# Substitutions at the interface of a BsuPI-domain minibinder

A phenylalanine in a loop, between a hydrophobic helix and a largely polar set of strands, distinguished this site on the target, an intracellular proteinase inhibitor BsuPI domain-containing protein from Bacillaceae. A 94-residue minibinder met the site with two helices.

Target sequence: MRIVLSVILFLFSFSFRGEASFGEQFQFSVSPVVGNEKVEFELLIINNEVSPMHFEFPSSQYYEITVTDETGQEVYRYSKGRFFLQALQTIRIDPHQTFRKVENWDYKLNGKRVPAGQYTVTATLLPRKLNDKPLSNQQTIVSKKKFTLP

Starting binder sequence: SEREIAIAIVLIFIALAIEYIRKNKERLANNRKQLKKDEEELKEAEKDPGKKKEARSLKNEIEVIKEFIDYLKKRIAETKSPLAASIALLKLLL

Here is the predicted structure of the unmutated complex.
Amino acid sequence: MRIVLSVILFLFSFSFRGEASFGEQFQFSVSPVVGNEKVEFELLIINNEVSPMHFEFPSSQYYEITVTDETGQEVYRYSKGRFFLQALQTIRIDPHQTFRKVENWDYKLNGKRVPAGQYTVTATLLPRKLNDKPLSNQQTIVSKKKFTLP
Amino acid sequence: SEREIAIAIVLIFIALAIEYIRKNKERLANNRKQLKKDEEELKEAEKDPGKKKEARSLKNEIEVIKEFIDYLKKRIAETKSPLAASIALLKLLL
Repeated sequence: MRIVLSVILFLFSFSFRGEASFGEQFQFSVSPVVGNEKVEFELLIINNEVSPMHFEFPSSQYYEITVTDETGQEVYRYSKGRFFLQALQTIRIDPHQTFRKVENWDYKLNGKRVPAGQYTVTATLLPRKLNDKPLSNQQTIVSKKKFTLP
Repeated sequence: SEREIAIAIVLIFIALAIEYIRKNKERLANNRKQLKKDEEELKEAEKDPGKKKEARSLKNEIEVIKEFIDYLKKRIAETKSPLAASIALLKLLL
């Protein structure tokens, strides 16, 4: 086997990918704040770079939020029944700044409060570009948290 | 030569690993600074019953920053082993 091929295979065996991942450049997080009548989902994007970040979105739907019960059944979806502006949206996050949004769920599915228990919120950020670089379909920006519904 | 090409590839990998560690150490320092600032702000907000909502938001942000600091420390540590192995490989090729 050629020396060059052997070196390439050896280096490829490491899980180091450098700056190909966005996980070091910013943090995306959902934090459920549980109340008796509703939960508030606080969504944060924290810019960890020393330069501004520009996220481009294909619509005014910046994220999706779903809640699943312990069986994996979806009981809430943020986009359900909402209209989104179908125009490019750009947000700018300066160094040391945090982009914040709060979304609410009143614990109801089809008009009826779901049972008390353990639930999982999954938030997915939906940009098409970061700093003018396209994001591939395989680069999913997700945050998951468990919470107890009273 | 094939050996010279292999040396060049290993040197590029070493350079990328060093720069990745350097950038993540800078991010780590910046996030530790922000954490200290947020913790000081939380301490002040907790003294004021009228700032209960602000205190809760600060607690959420502090948790996120702490998790990210742990993530950065892990990424730096995970890169040190490939870097050391690549340096050893370079010595064998030379």

All structures and effects on binding were a prediction model's estimates, plausible but never measured. Each variant was made from the current lead, initially the starting binder, and compared with it. Substitutions always refer to the binder.

## 1. Asp70Pro and Ser86Ala

The variant carrying Asp70Pro and Ser86Ala, both in helix 2, ranked higher and became the current lead. Position 70 had no stable target contact before or after. Ser86 had grazed target Leu11 and Phe14, and alanine grazed only Leu11, so the contacts did not explain the gain.

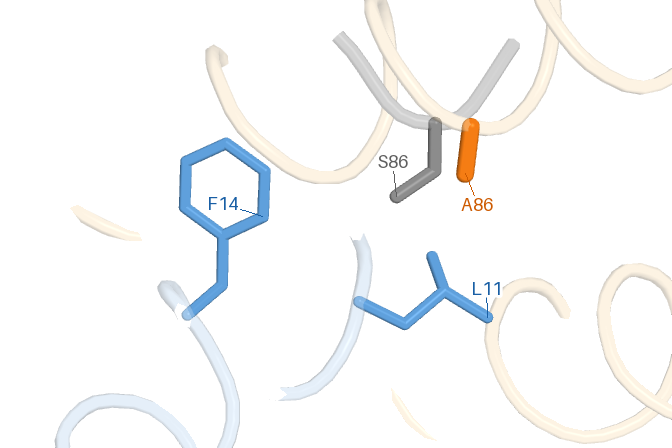
Ser86Ala beside target Leu11 and Phe14, with the old side chain gray, the new one orange and target residues blue. Throughout, dashed lines are the polar contacts of just the one model drawn; the discussion ignores those that don't recur across predictions.

## 2. Glu2Asp and Phe68Tyr

Glu2Asp with Phe68Tyr was predicted to weaken binding, and neither was kept. In helix 1, the shorter aspartate retained a backbone hydrogen bond to target Met1 but lost those to Arg2 and Ile3. Binder Tyr68 added hydrogen bonds to target Gly23, Glu24 and Asn48, although burying a hydroxyl can cost more than such bonds repay.

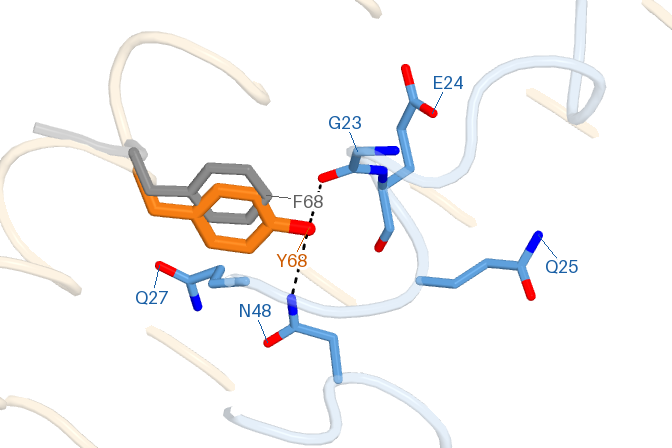
Phe68Tyr among target Gly23, Glu24, Gln27 and Asn48.

## 3. Ile5Leu and Phe13Arg

After Ile5Leu and Phe13Arg in helix 1, predicted binding was essentially unchanged, and the current lead stayed. Position 5 lost contact with target Val4, while position 13 exchanged target Leu11 for Phe16. Binder Leu89 picked up the contact with Leu11, which may have compensated.

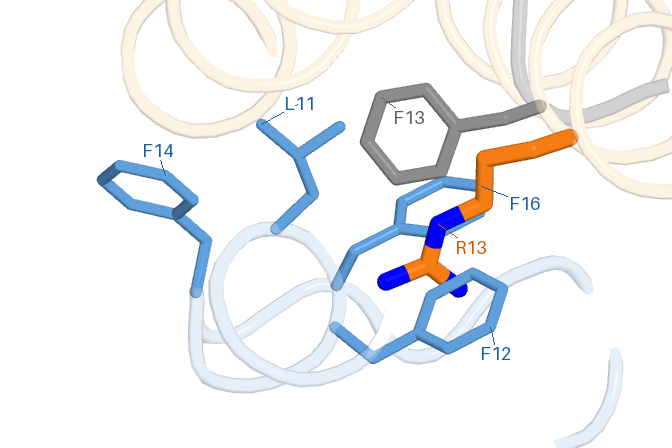
Phe13Arg near target Leu11, Phe12, Phe14 and Phe16.

## 4. Tyr20Glu and Asn30Ser

The helix 1 pair Tyr20Glu and Asn30Ser ranked lower and was dropped. Tyr20 had lain against target Gly18 and Glu24, hydrogen-bonding to the latter. Glutamate instead put a negative charge beside Glu24, the likelier cause of the decline, since binder Ser30 preserved a hydrogen bond to target His96.

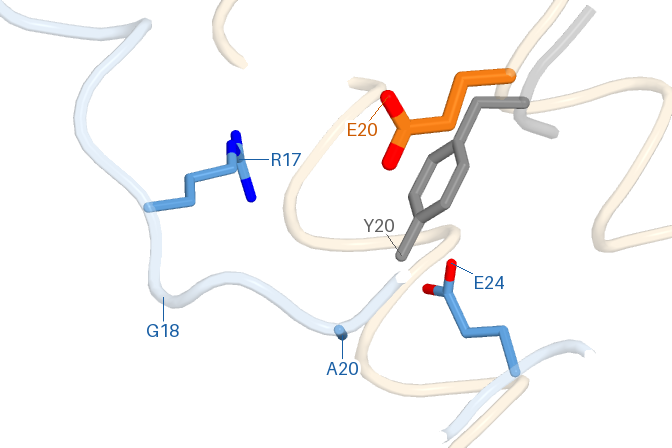
Tyr20Glu with target Arg17, Gly18, Ala20 and Glu24.

## 5. Glu2Gln and Arg75Ile

Combining Glu2Gln with Arg75Ile left the ranking about the same, and neither was adopted. Glutamine still hydrogen-bonded to the backbone of target Met1 and Arg2, suggesting that charge was dispensable there. In helix 2, Ile75 gave up a salt bridge to target Glu24 without evident net cost.

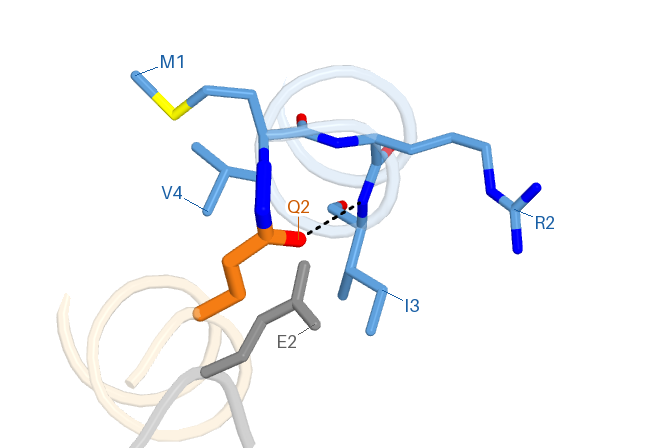
Glu2Gln beside target Met1, Arg2, Ile3 and Val4.

## 6. Gln34Ile and Pro82Glu

With Gln34Ile and Pro82Glu, the variant was predicted to bind more tightly and became the current lead. In helix 1, Ile34 rested against target His96, which glutamine had only brushed. In helix 2, Glu82 kept contact with target Phe14 and added hydrogen bonds to Ser15 and the Phe16 backbone, impossible for a proline side chain. Either substitution could have contributed.

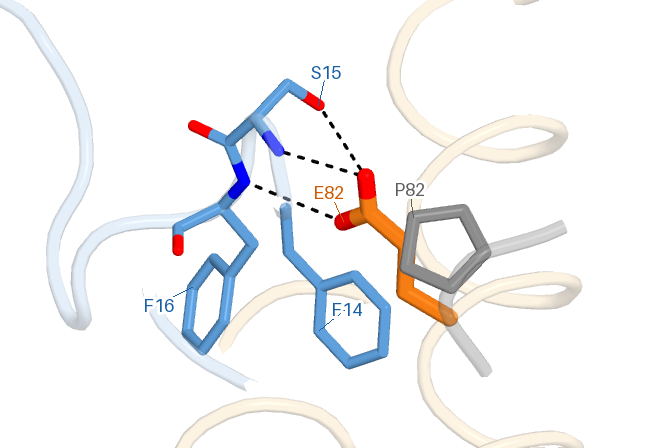
Pro82Glu beside target Phe14, Ser15 and Phe16.

## 7. Ala6Phe and Glu82Asn

Ala6Phe and Glu82Asn made little difference to predicted binding and were not retained. Asn82 preserved a hydrogen bond to target Ser15, perhaps enough at this position. In helix 1, Phe6 found no lasting partner, and binder Glu2 lost its bonds to the target's N-terminal backbone.

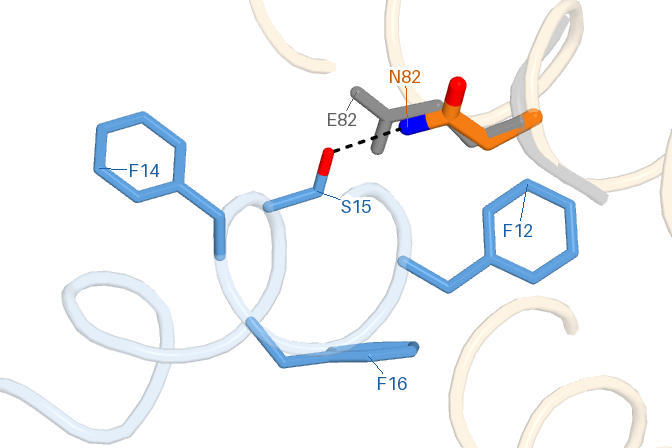
Glu82Asn near target Phe12, Phe14, Ser15 and Phe16.

## 8. Ala17Ser and Lys33Ala

Ala17Ser and Lys33Ala, in helix 1, ranked about level with the current lead, which stayed. The more polar serine loosened contact with target Phe16, and Ala33 lost a glancing contact with target His96. Neither small loss appeared to matter much.

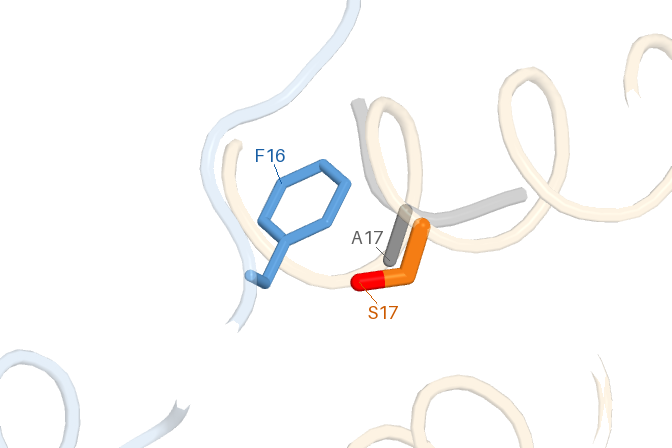
Ala17Ser next to target Phe16.

## 9. Asn24Lys and Arg75Met

When Asn24Lys accompanied Arg75Met, predicted binding was reduced, and both were discarded. In helix 1, Lys24 formed salt bridges with target Glu19 and Glu24. However, Met75 lost arginine's links to target Ser15 and Glu24, and binder Tyr20 and Phe68 also lost contact with Glu24. The new ion pairs may have displaced a more useful arrangement.

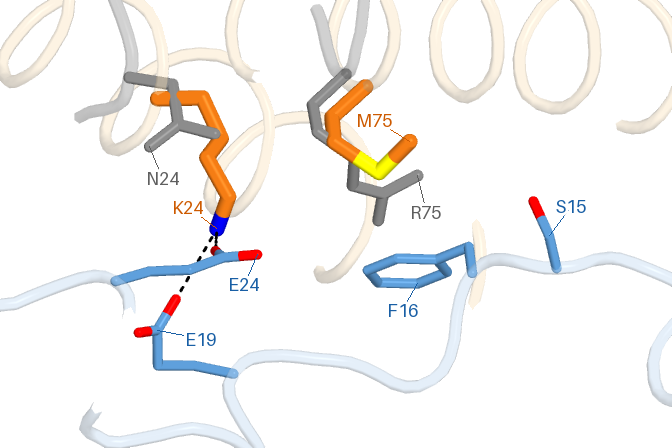
Arg75Met and Asn24Lys with target Ser15, Phe16, Glu19 and Glu24.

## 10. Phe13Val and Glu61Leu

Phe13Val with Glu61Leu ranked worse and was set aside. The smaller Val13 no longer reached target Phe16. In helix 2, Leu61 touched target Leu44 and Ile46 but forfeited a hydrogen bond to Thr98 and a salt bridge with Arg100. Hydrophobic contact was probably a poor exchange for these polar bonds, although the substitutions were not separated.

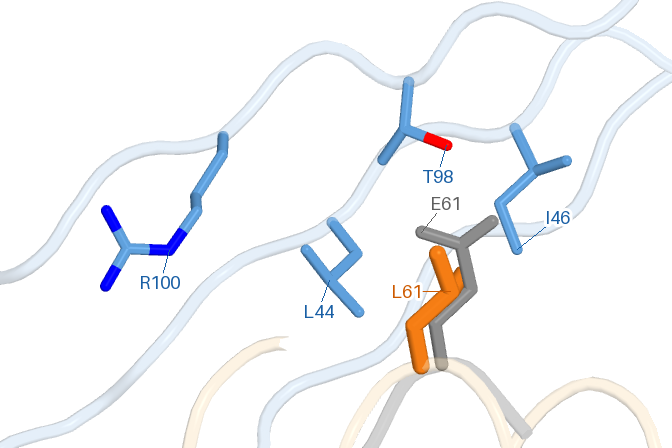
Glu61Leu among target Leu44, Ile46, Thr98 and Arg100.

## 11. Phe13Leu and Val64Ser

The variant with Phe13Leu and Val64Ser was predicted to bind more weakly and was dropped. Leu13 kept phenylalanine's partners, which pointed toward position 64 in helix 2. There, valine had fitted against target Gln27, Ser29 and Ile46, whereas the smaller serine offered only a hydrogen bond to Gln27.

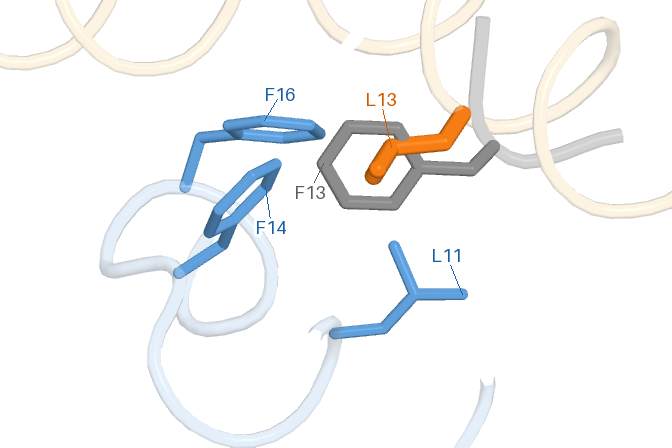
Phe13Leu beside target Leu11, Phe14 and Phe16.

## 12. Ala17Ile and Lys37Arg

Ala17Ile and Lys37Arg improved predicted binding, and both entered the current lead. Ile17 presented a larger hydrophobic side chain to the same partner, target Phe16. Further along helix 1, Arg37 hydrogen-bonded to the backbone of target His96, which lysine had scarcely reached. Together these apparently outweighed binder Phe68's lost contacts with target Glu24 and Asn48.

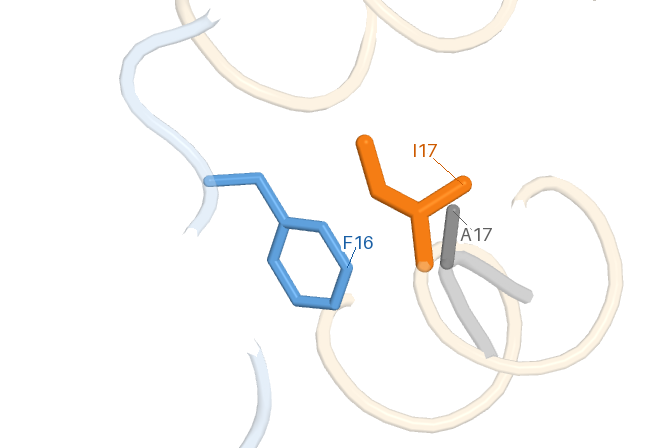
Ala17Ile next to target Phe16.

## 13. Asn31Thr and Arg37His

Introducing Asn31Thr and Arg37His into helix 1 lowered the ranking, so neither was kept. Thr31 retained a hydrogen bond to target Asn48 but lost the one to Gln27. The shorter His37 no longer bonded to the backbone of target His96. Reach may have mattered at either position.

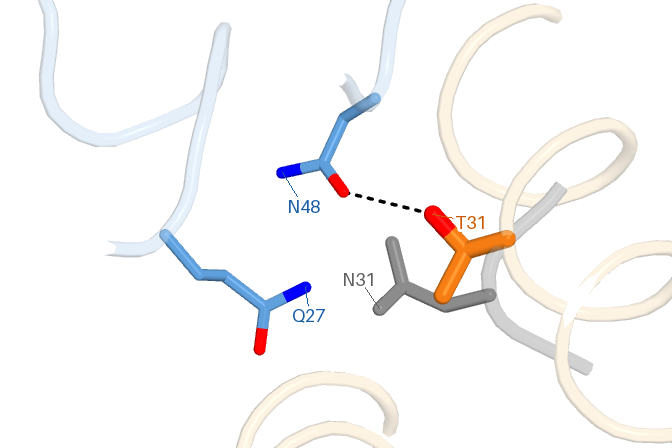
Asn31Thr with target Gln27 and Asn48.

## 14. Phe13Ile and Leu16Trp

Phe13Ile plus Leu16Trp left predicted binding about unchanged and was not carried forward. Ile13 kept target Leu11 but lost Phe14 and Phe16. Binder Trp16, like leucine, covered Phe16, while binder Ile17 and Ala86 gained contact with Phe14, suggesting that other residues could share this hydrophobic patch.

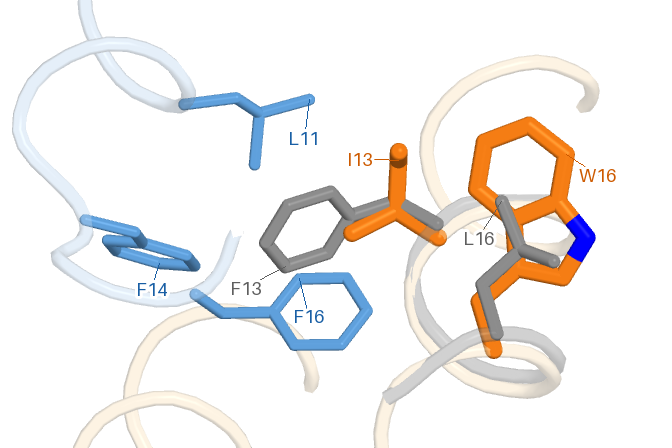
Phe13Ile and Leu16Trp near target Leu11, Phe14 and Phe16.

## 15. Lys23Arg and Glu82Pro

Lys23Arg with the reversion Glu82Pro was predicted to weaken binding, and the current lead stood. In helix 1, Arg23 gained a salt bridge with target Glu19. Pro82 touched target Phe14 and Phe16 but lost the hydrogen bonds to Ser15 and Phe16. Read with variants 6 and 7, this suggested that position 82 benefited from bonding to target Ser15.

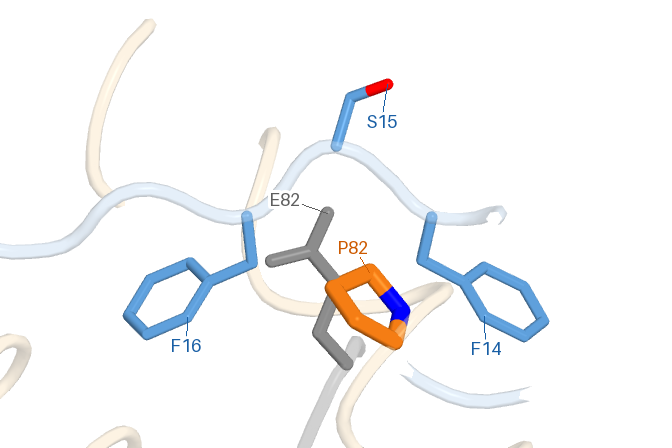
Glu82Pro beside target Phe14, Ser15 and Phe16.

## 16. Phe13Trp and Lys53Ala

Phe13Trp and Lys53Ala produced no clear change in rank and were not adopted. Tryptophan added target Phe12 to phenylalanine's partners, while Ala53 in helix 2 shed a marginal contact with target Glu40. Extra aromatic surface seemed to offer little.

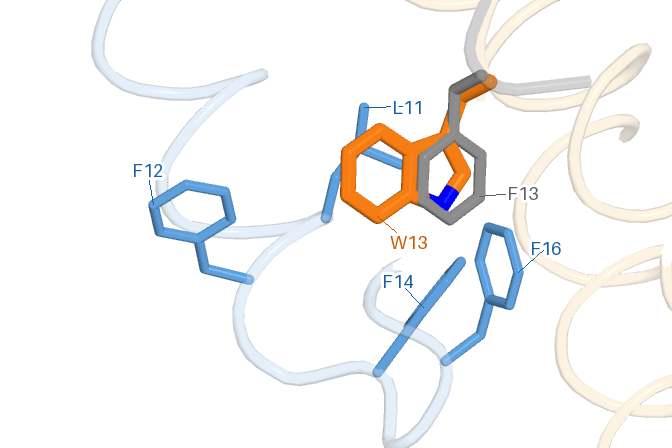
Phe13Trp among target Leu11, Phe12, Phe14 and Phe16.

## 17. Lys23Arg and Glu26Gln

Paired with Glu26Gln, Lys23Arg left predicted binding much as before, and neither was retained. In helix 1, Gln26 removed a negative charge near target Glu49 but loosened contact with Val50, possibly offsetting effects. Binder Arg23 this time only skimmed target Glu19, as lysine had.

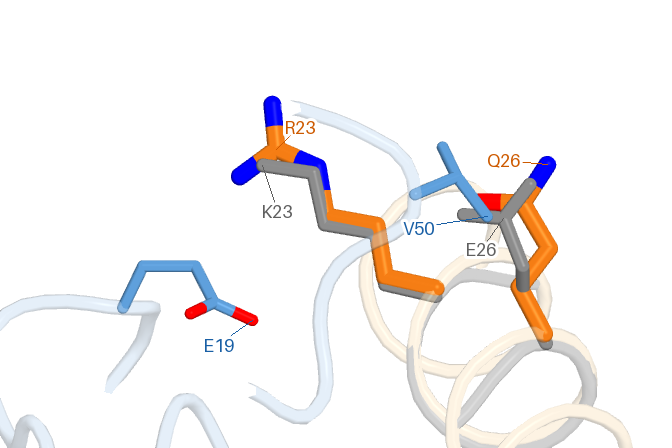
Glu26Gln and Lys23Arg with target Glu19 and Val50.

## 18. Ile5Lys and Arg27Glu

The helix 1 pair Ile5Lys and Arg27Glu ranked far worse and was discarded. Reversing the charge at position 27 abolished salt bridges with target Glu19 and Glu49, and binder Tyr20 lost its hold on target Glu24. An acid in this acidic region was the likelier cause, although Lys5 also loosened isoleucine's hydrophobic contact with target Val4.

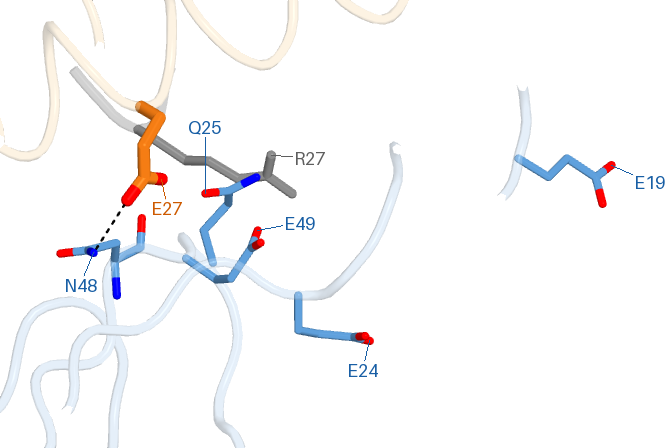
Arg27Glu among target Glu19, Glu24, Gln25, Asn48 and Glu49.

## The resulting design

Variant 12 was the best overall, ranking far higher than the start with a confidently predicted interface. It carried Ala17Ile, Gln34Ile, Lys37Arg, Asp70Pro, Pro82Glu and Ser86Ala.

Final binder sequence: SEREIAIAIVLIFIALIIEYIRKNKERLANNRKILKRDEEELKEAEKDPGKKKEARSLKNEIEVIKEFIPYLKKRIAETKSELAAAIALLKLLL

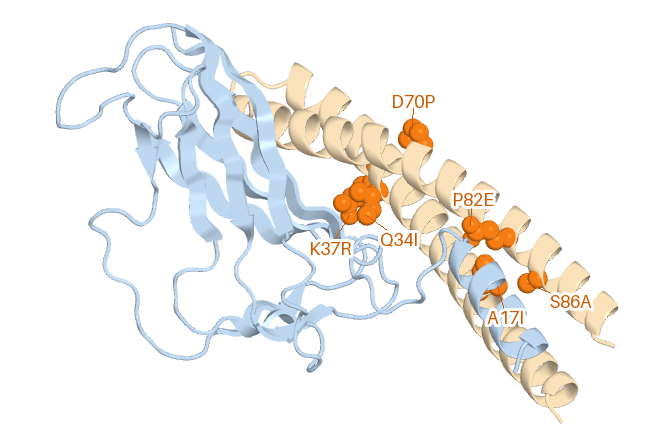
The final complex, with the target pale blue, the binder pale orange and side chains differing from the start as orange spheres.

## What the predictions favored

Because substitutions came in pairs, individual preferences remained inferences. Facing target Glu19, Glu24 and Glu49, the predictions favored a positive charge at binder position 27 and a hydrogen-bonding aromatic at 20. Along the target loop from Phe14 to Phe16, they favored a hydrophobic side chain such as isoleucine at binder position 17 and glutamate or asparagine at 82. Position 13 tolerated varied side chains.

Over the target's strands, the preferred binder residues were an acid at 61, opposite target Arg100, and a compact hydrophobe at 64. Binder Asn31 bridged target Gln27 and Asn48, while binder Ile34 and Arg37 engaged target His96.

The predictions argued against acids at binder positions 20 and 27, proline at 82, leucine at 61 and serine at 64. They also discouraged trading established contacts around target Glu24 for new salt bridges.